Scientist: The target is a YegP family protein from Actinomycetes, or possibly one domain of it: MTWEIIVGYRFSVGNTTGGQPSWWLYAGNNEKVAWAGETFASTSNARRAASAFKSGATSASYEVYLDAGTKWRWRAIRGGNKVASSGESFASRANAQRAADNVRENAGTATLT

The starting minibinder is: SEAEARRRARDGFLQWATRLSNRAAAAGPAGLTDEEVLAFIRRLKPEFDRMSLSDQRRLVRRLDAALAQ

Backbone model:
Amino acid sequence: MTWEIIVGYRFSVGNTTGGQPSWWLYAGNNEKVAWAGETFASTSNARRAASAFKSGATSASYEVYLDAGTKWRWRAIRGGNKVASSGESFASRANAQRAADNVRENAGTATLT
Amino acid sequence: SEAEARRRARDGFLQWATRLSNRAAAAGPAGLTDEEVLAFIRRLKPEFDRMSLSDQRRLVRRLDAALAQ
């Protein structure tokens, strides 16, 4: 969508509903497309992790895999560690792969404040 | 511990399932569709979950060996 092209992707650093720090990545249409896949000890740690993923997003390895419910997900691995995940599951392998590809292509230029 | 070993066996099953799906996709039109492969996996998963740990480990080894061919 045109609005999405103009606005671009953005990171958000904050707290889960349970009050635990993490980060999320949103597309230009405000759809949540990734998150840390974990919580952190502080918002500073979560921000540092988001910055590291942003910097390394194109060099990370993206795995599309079946979760315990036999639904498709993706995760990003760098240096043997999970550094991002889809957060949601997908009905098809192709949709999970496309979602991962979009994150790989767009996270590096996403805003992070 | 037994809980950790069960998690590893279940992860092994899901890793096999992922590799099977990837191989079927790579086979193109001649291979099974994503839907067919997923249906097979979803039929097998409850049976796997009900197995003893030793049977789970044995099945994953057999599934991996068959896939390697």

Colleague: All structures and binding effects here are computed, and would take experiments to confirm.

Scientist: What does A17L+A25K+R42Y do to the binder?

Colleague: Ala17 and Ala25 are in its first helix and Arg42 in its second. Their partners are unknown, since the starting design has no reliable placement on the target. Predicted binding is weaker with these changes. The mutant has no reliable placement either, so contacts offer no explanation.

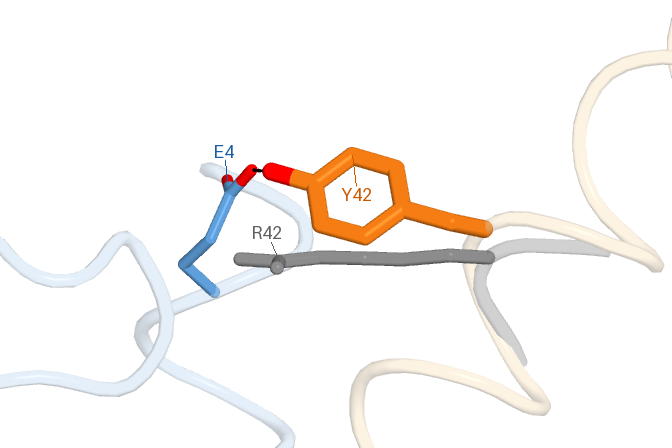
R42Y near target Glu4, with the old binder overlaid on the new pose; in close-ups, old side chains are gray, new ones orange and target residues blue. Only one of the repeated predictions is pictured each time, with dashes for its possible hydrogen bonds; the text goes by what most predictions agree on, which may be fewer bonds.

Scientist: How about L14Y+L20M, replacing two leucines in the first helix?

Colleague: Neither has an identifiable partner to begin with. This mutant is predicted to bind worse than the start. Tyrosine adds a ring with a polar tip and methionine adds flexibility, but the docking stays uncertain.

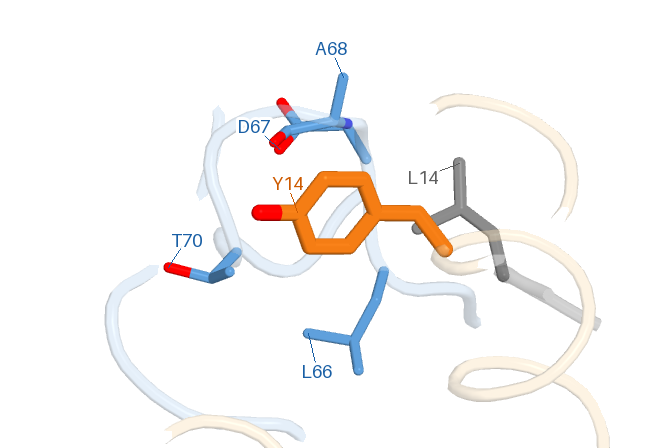
L14Y with target Leu66, Asp67, Ala68 and Thr70.

Scientist: What if the same two unplaced alanines get A17V+A25N?

Colleague: Predicted binding is weaker, and no dependable interface appears. Valine and asparagine both favor helices less than alanine does, so the first helix may suffer, though that is only an inference.

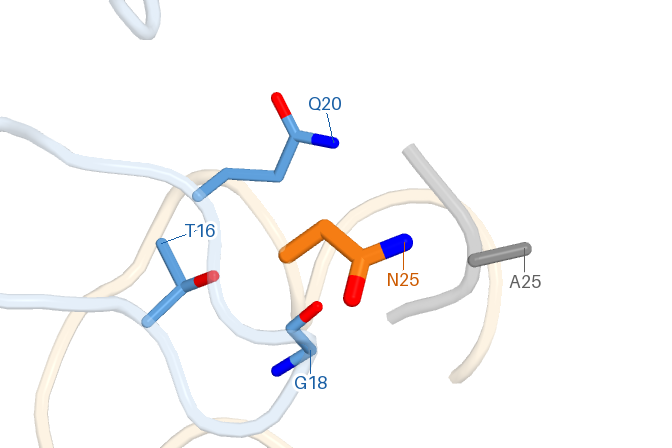
A25N with target Thr16, Gly18 and Gln20, the old binder overlaid on the new pose.

Scientist: And K45R alone?

Colleague: Binder Lys45, in the second helix, has no established contact. With arginine there, the design is predicted to bind worse. The positive charge is retained and spread over a broader group, but there is still no trustworthy complex in which to seek a cause.

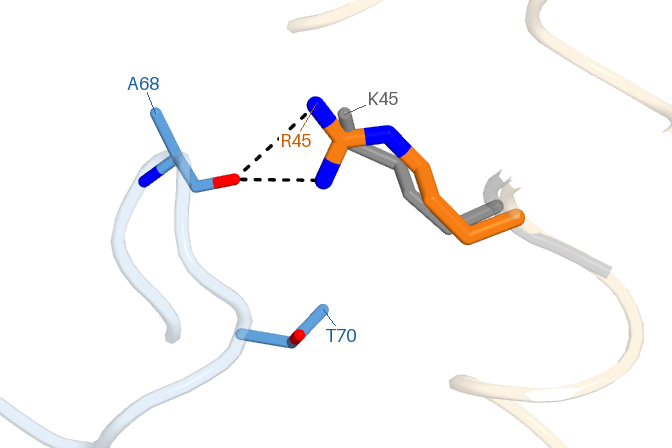
K45R with target Ala68 and Thr70.

Scientist: What happens with L14F+S21W?

Colleague: Aromatic rings replace Leu14 and Ser21, two turns apart on the first helix and both without known partners. The prediction is for weaker binding. Large rings can bury a lot of surface when they find a matching hollow, but neither finds a convincing place here.

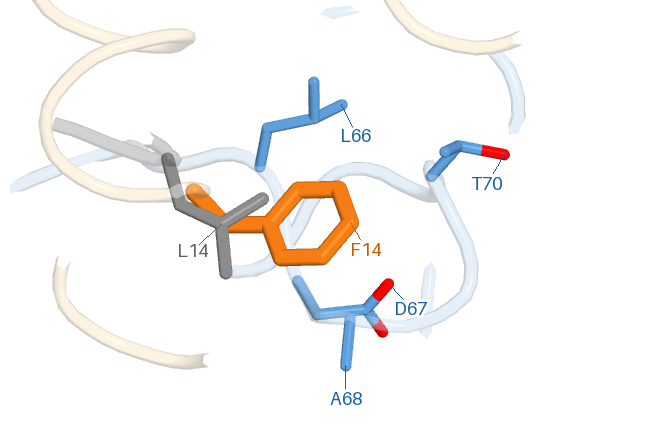
L14F with target Leu66, Asp67, Ala68 and Thr70.

Scientist: On the second helix, what about L38Q+I41F+R42Y?

Colleague: Leu38, Ile41 and Arg42 have no contacts I can assign. The mutant is predicted to bind worse. It exchanges a hydrophobic side chain for a polar one and adds two rings, but its position remains unresolved and I can't separate those effects.

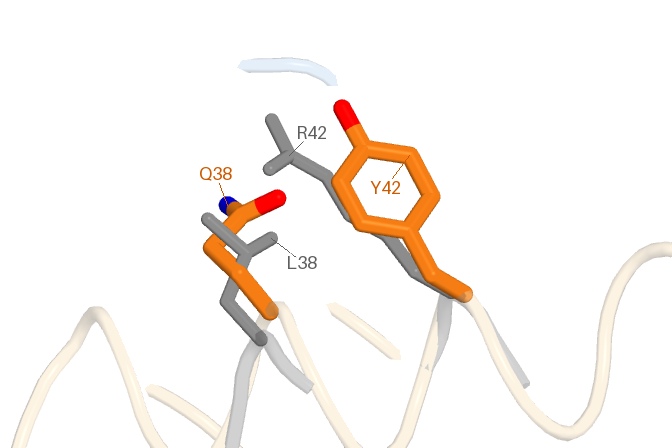
L38Q and R42Y, the old binder overlaid on the new pose, with no target residue close enough to draw.

Scientist: How does L14F+S21G+I41L compare with the start?

Colleague: It alters both helices, at three residues whose partners are undetermined. Predicted binding is weaker, again without a credible docking arrangement. Glycine could loosen the first helix, though the other changes may matter as much.

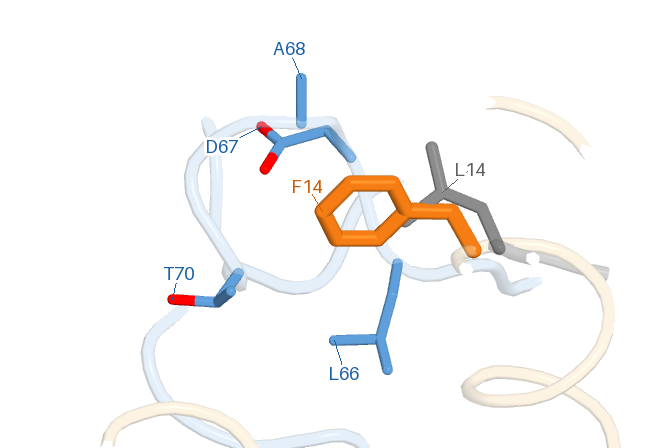
L14F with target Leu66, Asp67, Ala68 and Thr70.

Scientist: What about polar side chains, with L14T+A17D+K45Y?

Colleague: Leu14, Ala17 and Lys45 likewise have no defined partners, and this combination is predicted to bind worse. It shrinks one hydrophobic side chain and makes the binder's net charge more negative. With no settled pose, the cause stays open.

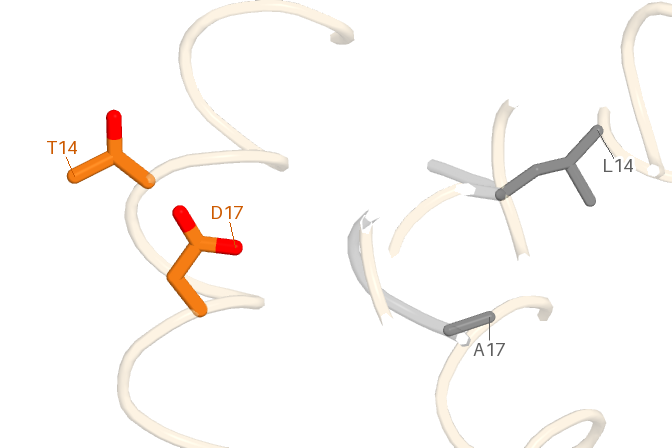
L14T and A17D, the old binder overlaid on the new pose, with no target residue close enough to draw.

Scientist: What does R42Y do by itself?

Colleague: It swaps the second helix's Arg42, whose contacts are still unknown, for an uncharged ring. Predicted binding is weaker, and the placement stays doubtful. So this change is unfavorable on its own, and may contribute to the two earlier results that include it. The starting design remains the current lead.

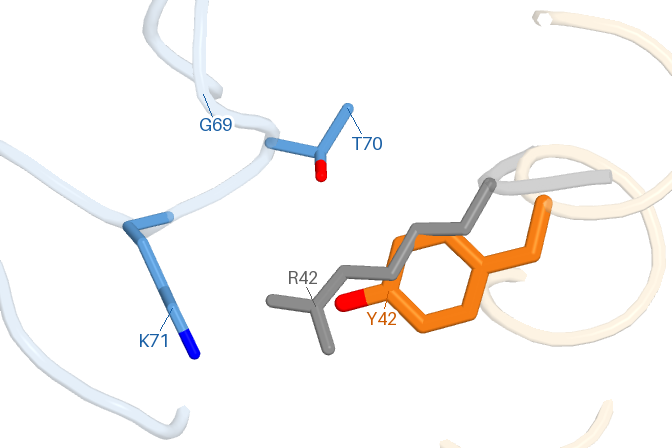
R42Y with target Gly69, Thr70 and Lys71.

Scientist: And T18S?

Colleague: That removes a methyl group from Thr18, in the first helix, where no partner is yet defined. The mutant is predicted to bind better and becomes the current lead. A defined interface now appears: binder Ser18 rests against target Tyr65 and hydrogen-bonds to the backbone of target Leu66, both in a strand. Serine keeps the hydroxyl without threonine's branching, which probably lets the helix approach the strand closely enough to make that bond.

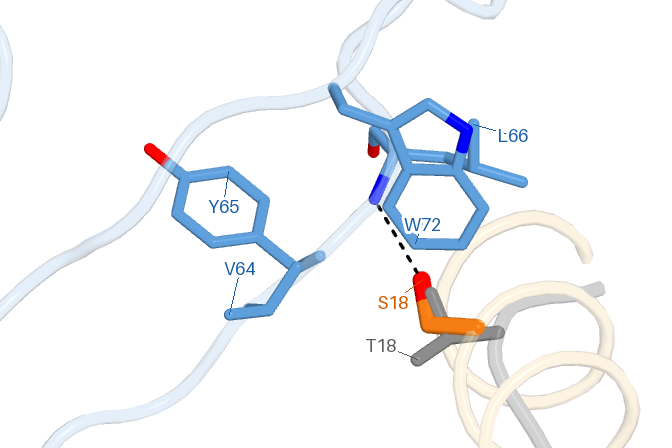
T18S with target Val64, Tyr65, Leu66 and Trp72.

Scientist: With Ser18 in place, what does A17R+A25V do?

Colleague: Binder Ala17 only grazes target Leu66, while Ala25 lies against Arg93 in a target helix. Predicted binding is much weaker, and the defined pose is lost. Both positions may have little spare room, and a long, charged arginine or a branched valine could push the helix away. Either change could be responsible, and neither is kept.

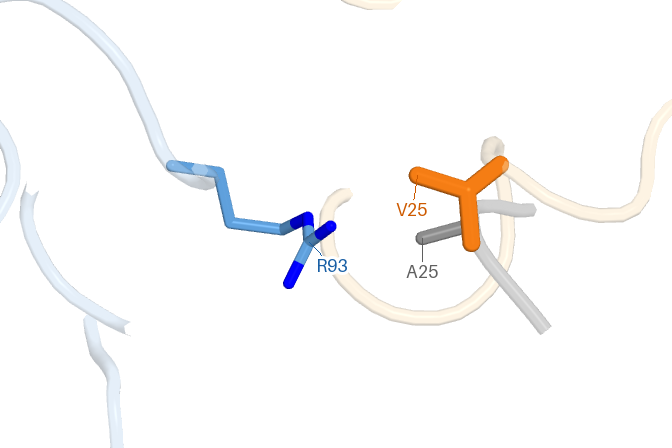
A25V with target Arg93, the mutant overlaid on the earlier design's pose.

Scientist: How about L38F+D55A+R61A?

Colleague: Binder Leu38 sits against target Leu66. Asp55 and Arg61, in the third helix, make no lasting contact with the target. Together the changes give stronger predicted binding, so all three enter the current lead.

Phe38 keeps the Leu66 contact and also reaches target Thr70 and Trp72, while the new alanines stay off the interface. There is a trade: binder Leu14 loses target Asp67, binder Ile41 loses target Leu66, and binder Arg42 loses its hydrogen bond to the target's Thr70 backbone. A broader ring covering the hydrophobic leucine and tryptophan plausibly outweighs those losses, but the alanines could also help by favoring the helix.

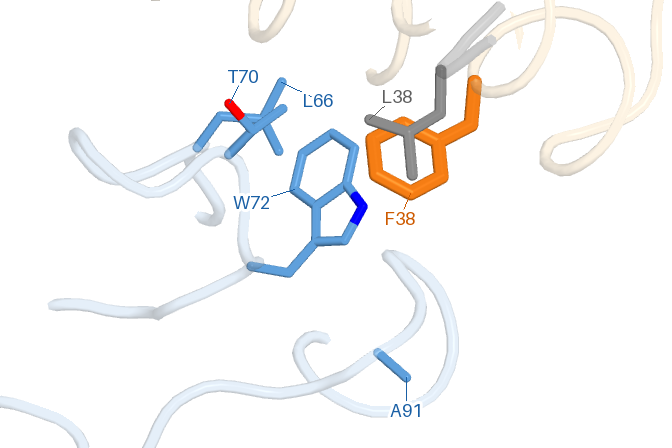
L38F with target Leu66, Thr70, Trp72 and Ala91.

Scientist: What about the charge reversal E47R?

Colleague: Binder Glu47 is in the second helix and has no persistent target partner. Predicted binding is essentially unchanged, so the current lead stays. Arg47 finds no partner either, which may be why the sign of the charge matters so little.

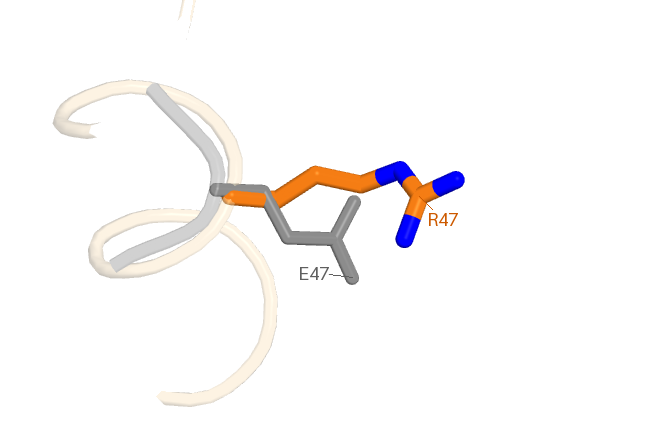
E47R, with no target residue close enough to draw.

Scientist: And L14I+A25F?

Colleague: Binder Leu14 now touches Ala68 in a target loop, and Ala25 still meets target Arg93. This mutant is predicted to bind far worse and is dropped. It no longer docks in a dependable way. Isoleucine is leucine's size but branches nearer the backbone, and phenylalanine is much larger than alanine. Crowding at position 25 would fit the A17R+A25V result too, although neither mutant isolates it.

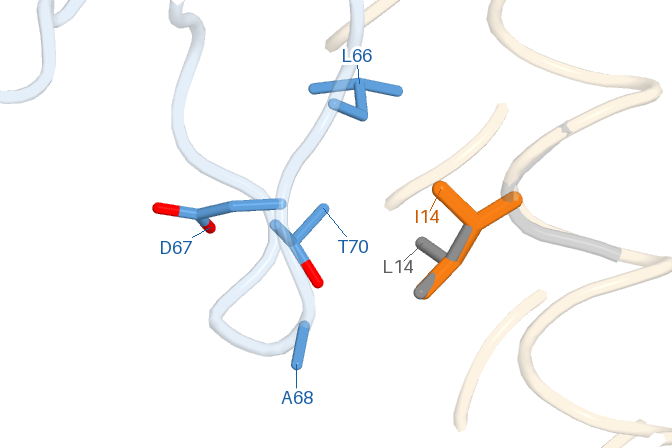
L14I with target Leu66, Asp67, Ala68 and Thr70, the mutant overlaid on the earlier design's pose.

Scientist: What does A3P+L32V do?

Colleague: Ala3 is near the start of the binder's first helix and Leu32 is in the following loop, and neither touches the target consistently. Predicted binding is stronger, and both join the current lead. Pro3 and Val32 also lack regular target partners, so contacts don't account for the gain. Proline is often tolerated in a helix's first turn, and the pair might subtly adjust the binder's own shape.

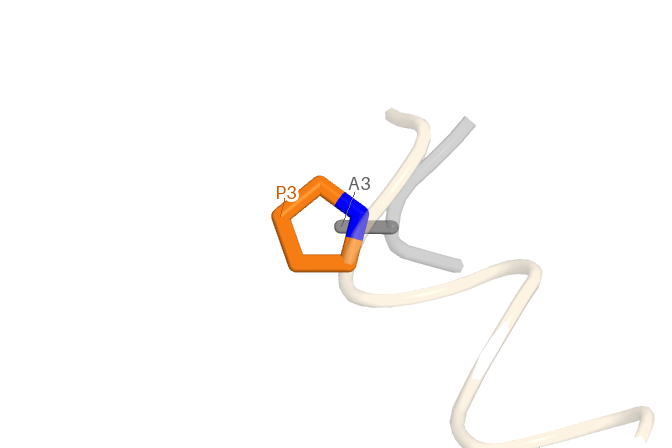
A3P, with no target residue close enough to draw.

Scientist: How does S21A+D64T fare?

Colleague: Binder Ser21 lies against target Trp72, while Asp64, in the binder's third helix, has no stable target contact. Predicted binding is much weaker, so the current lead stands. Ala21 still meets Trp72 and Thr64 remains off the interface, leaving the drop unexplained by those contacts. Threonine might disturb the third helix, but this mutant alone can't assign blame.

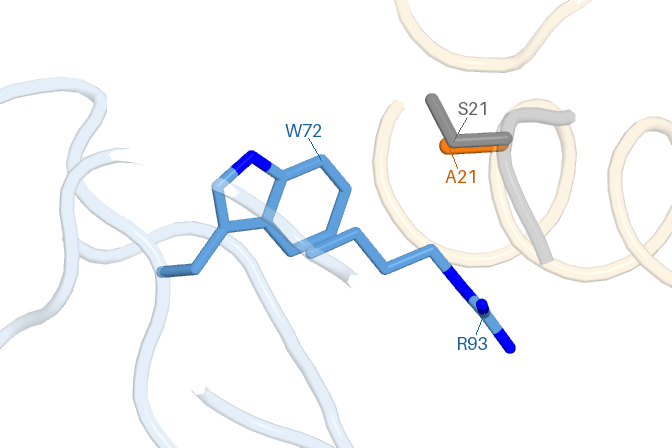
S21A with target Trp72 and Arg93.

Scientist: And S21A+E47R?

Colleague: Again binder Ser21 starts against target Trp72, and Glu47 has no partner. This pair is predicted to bind better and becomes the current lead. Ala21 keeps the Trp72 contact, Arg47 stays clear of the target, and binder Phe38 loses its contact with target Thr70.

Alanine favors helices, and its methyl may suit the tryptophan ring better than a hydroxyl does. E47R alone makes little difference on an earlier lead, which points toward S21A without isolating it. Since Ala21 is accommodated here, D64T becomes the likelier cause of the previous drop.

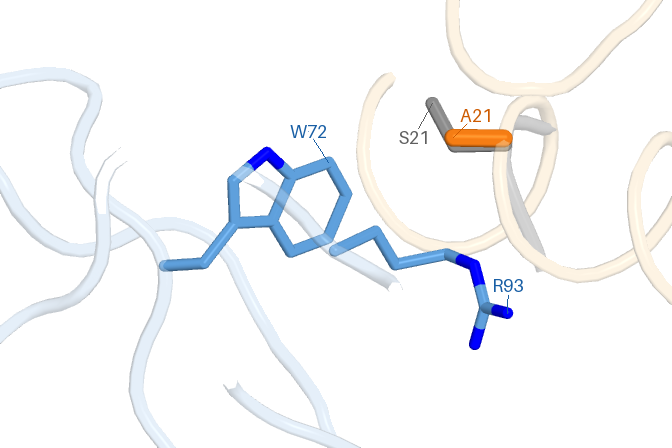
S21A with target Trp72 and Arg93.

Scientist: Which design comes out best overall?

Colleague: That one, carrying A3P+T18S+S21A+L32V+L38F+E47R+D55A+R61A. It is predicted to bind far better than the start, and its modelled interface is well defined. Its sequence is: SEPEARRRARDGFLQWASRLANRAAAAGPAGVTDEEVFAFIRRLKPRFDRMSLSAQRRLVARLDAALAQ

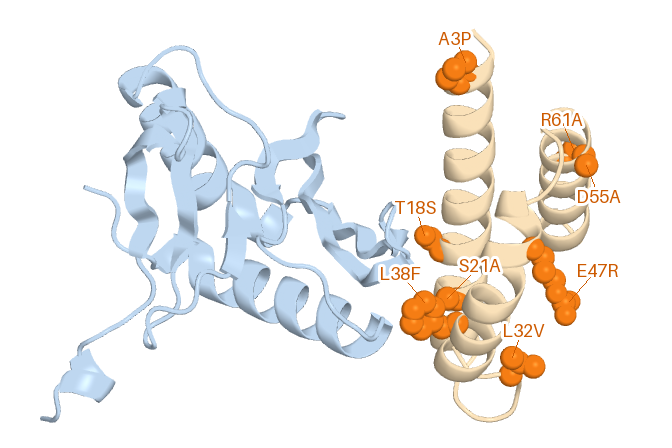
The whole final complex, with the target pale blue, the binder pale orange and side chains that differ from the start as orange spheres.

Scientist: So what does this target want from a binder?

Colleague: The predictions favor two helices covering the target's strand residues Val64, Tyr65, Leu66 and Trp72, along with nearby Ala68 and Arg93.

They favor polar groups that can reach the target's backbone: a small serine at binder position 18, bonding to Leu66 and resting on Tyr65, and Asn22, bonding to Val64. Hydrophobic cover comes from binder Leu14 on target Leu66 and Ala68, and from the ring of binder Phe38 on target Leu66 and Trp72. Small alanines fit at binder positions 21 and 25, against Trp72 and Arg93 respectively. The acidic binder Asp34 forms a salt bridge with that same arginine, though neither Asp34 nor Asn22 is varied here.

The predictions disfavor threonine at binder position 18 and, in the starting design, tyrosine at 42 or arginine at 45. They also argue against enlarging Ala17 or Ala25, replacing Leu14, or introducing D64T, although that evidence comes entirely from combined changes. Above all, they favor keeping the first helix's contact face compact, with the aromatic bulk supplied by the second helix.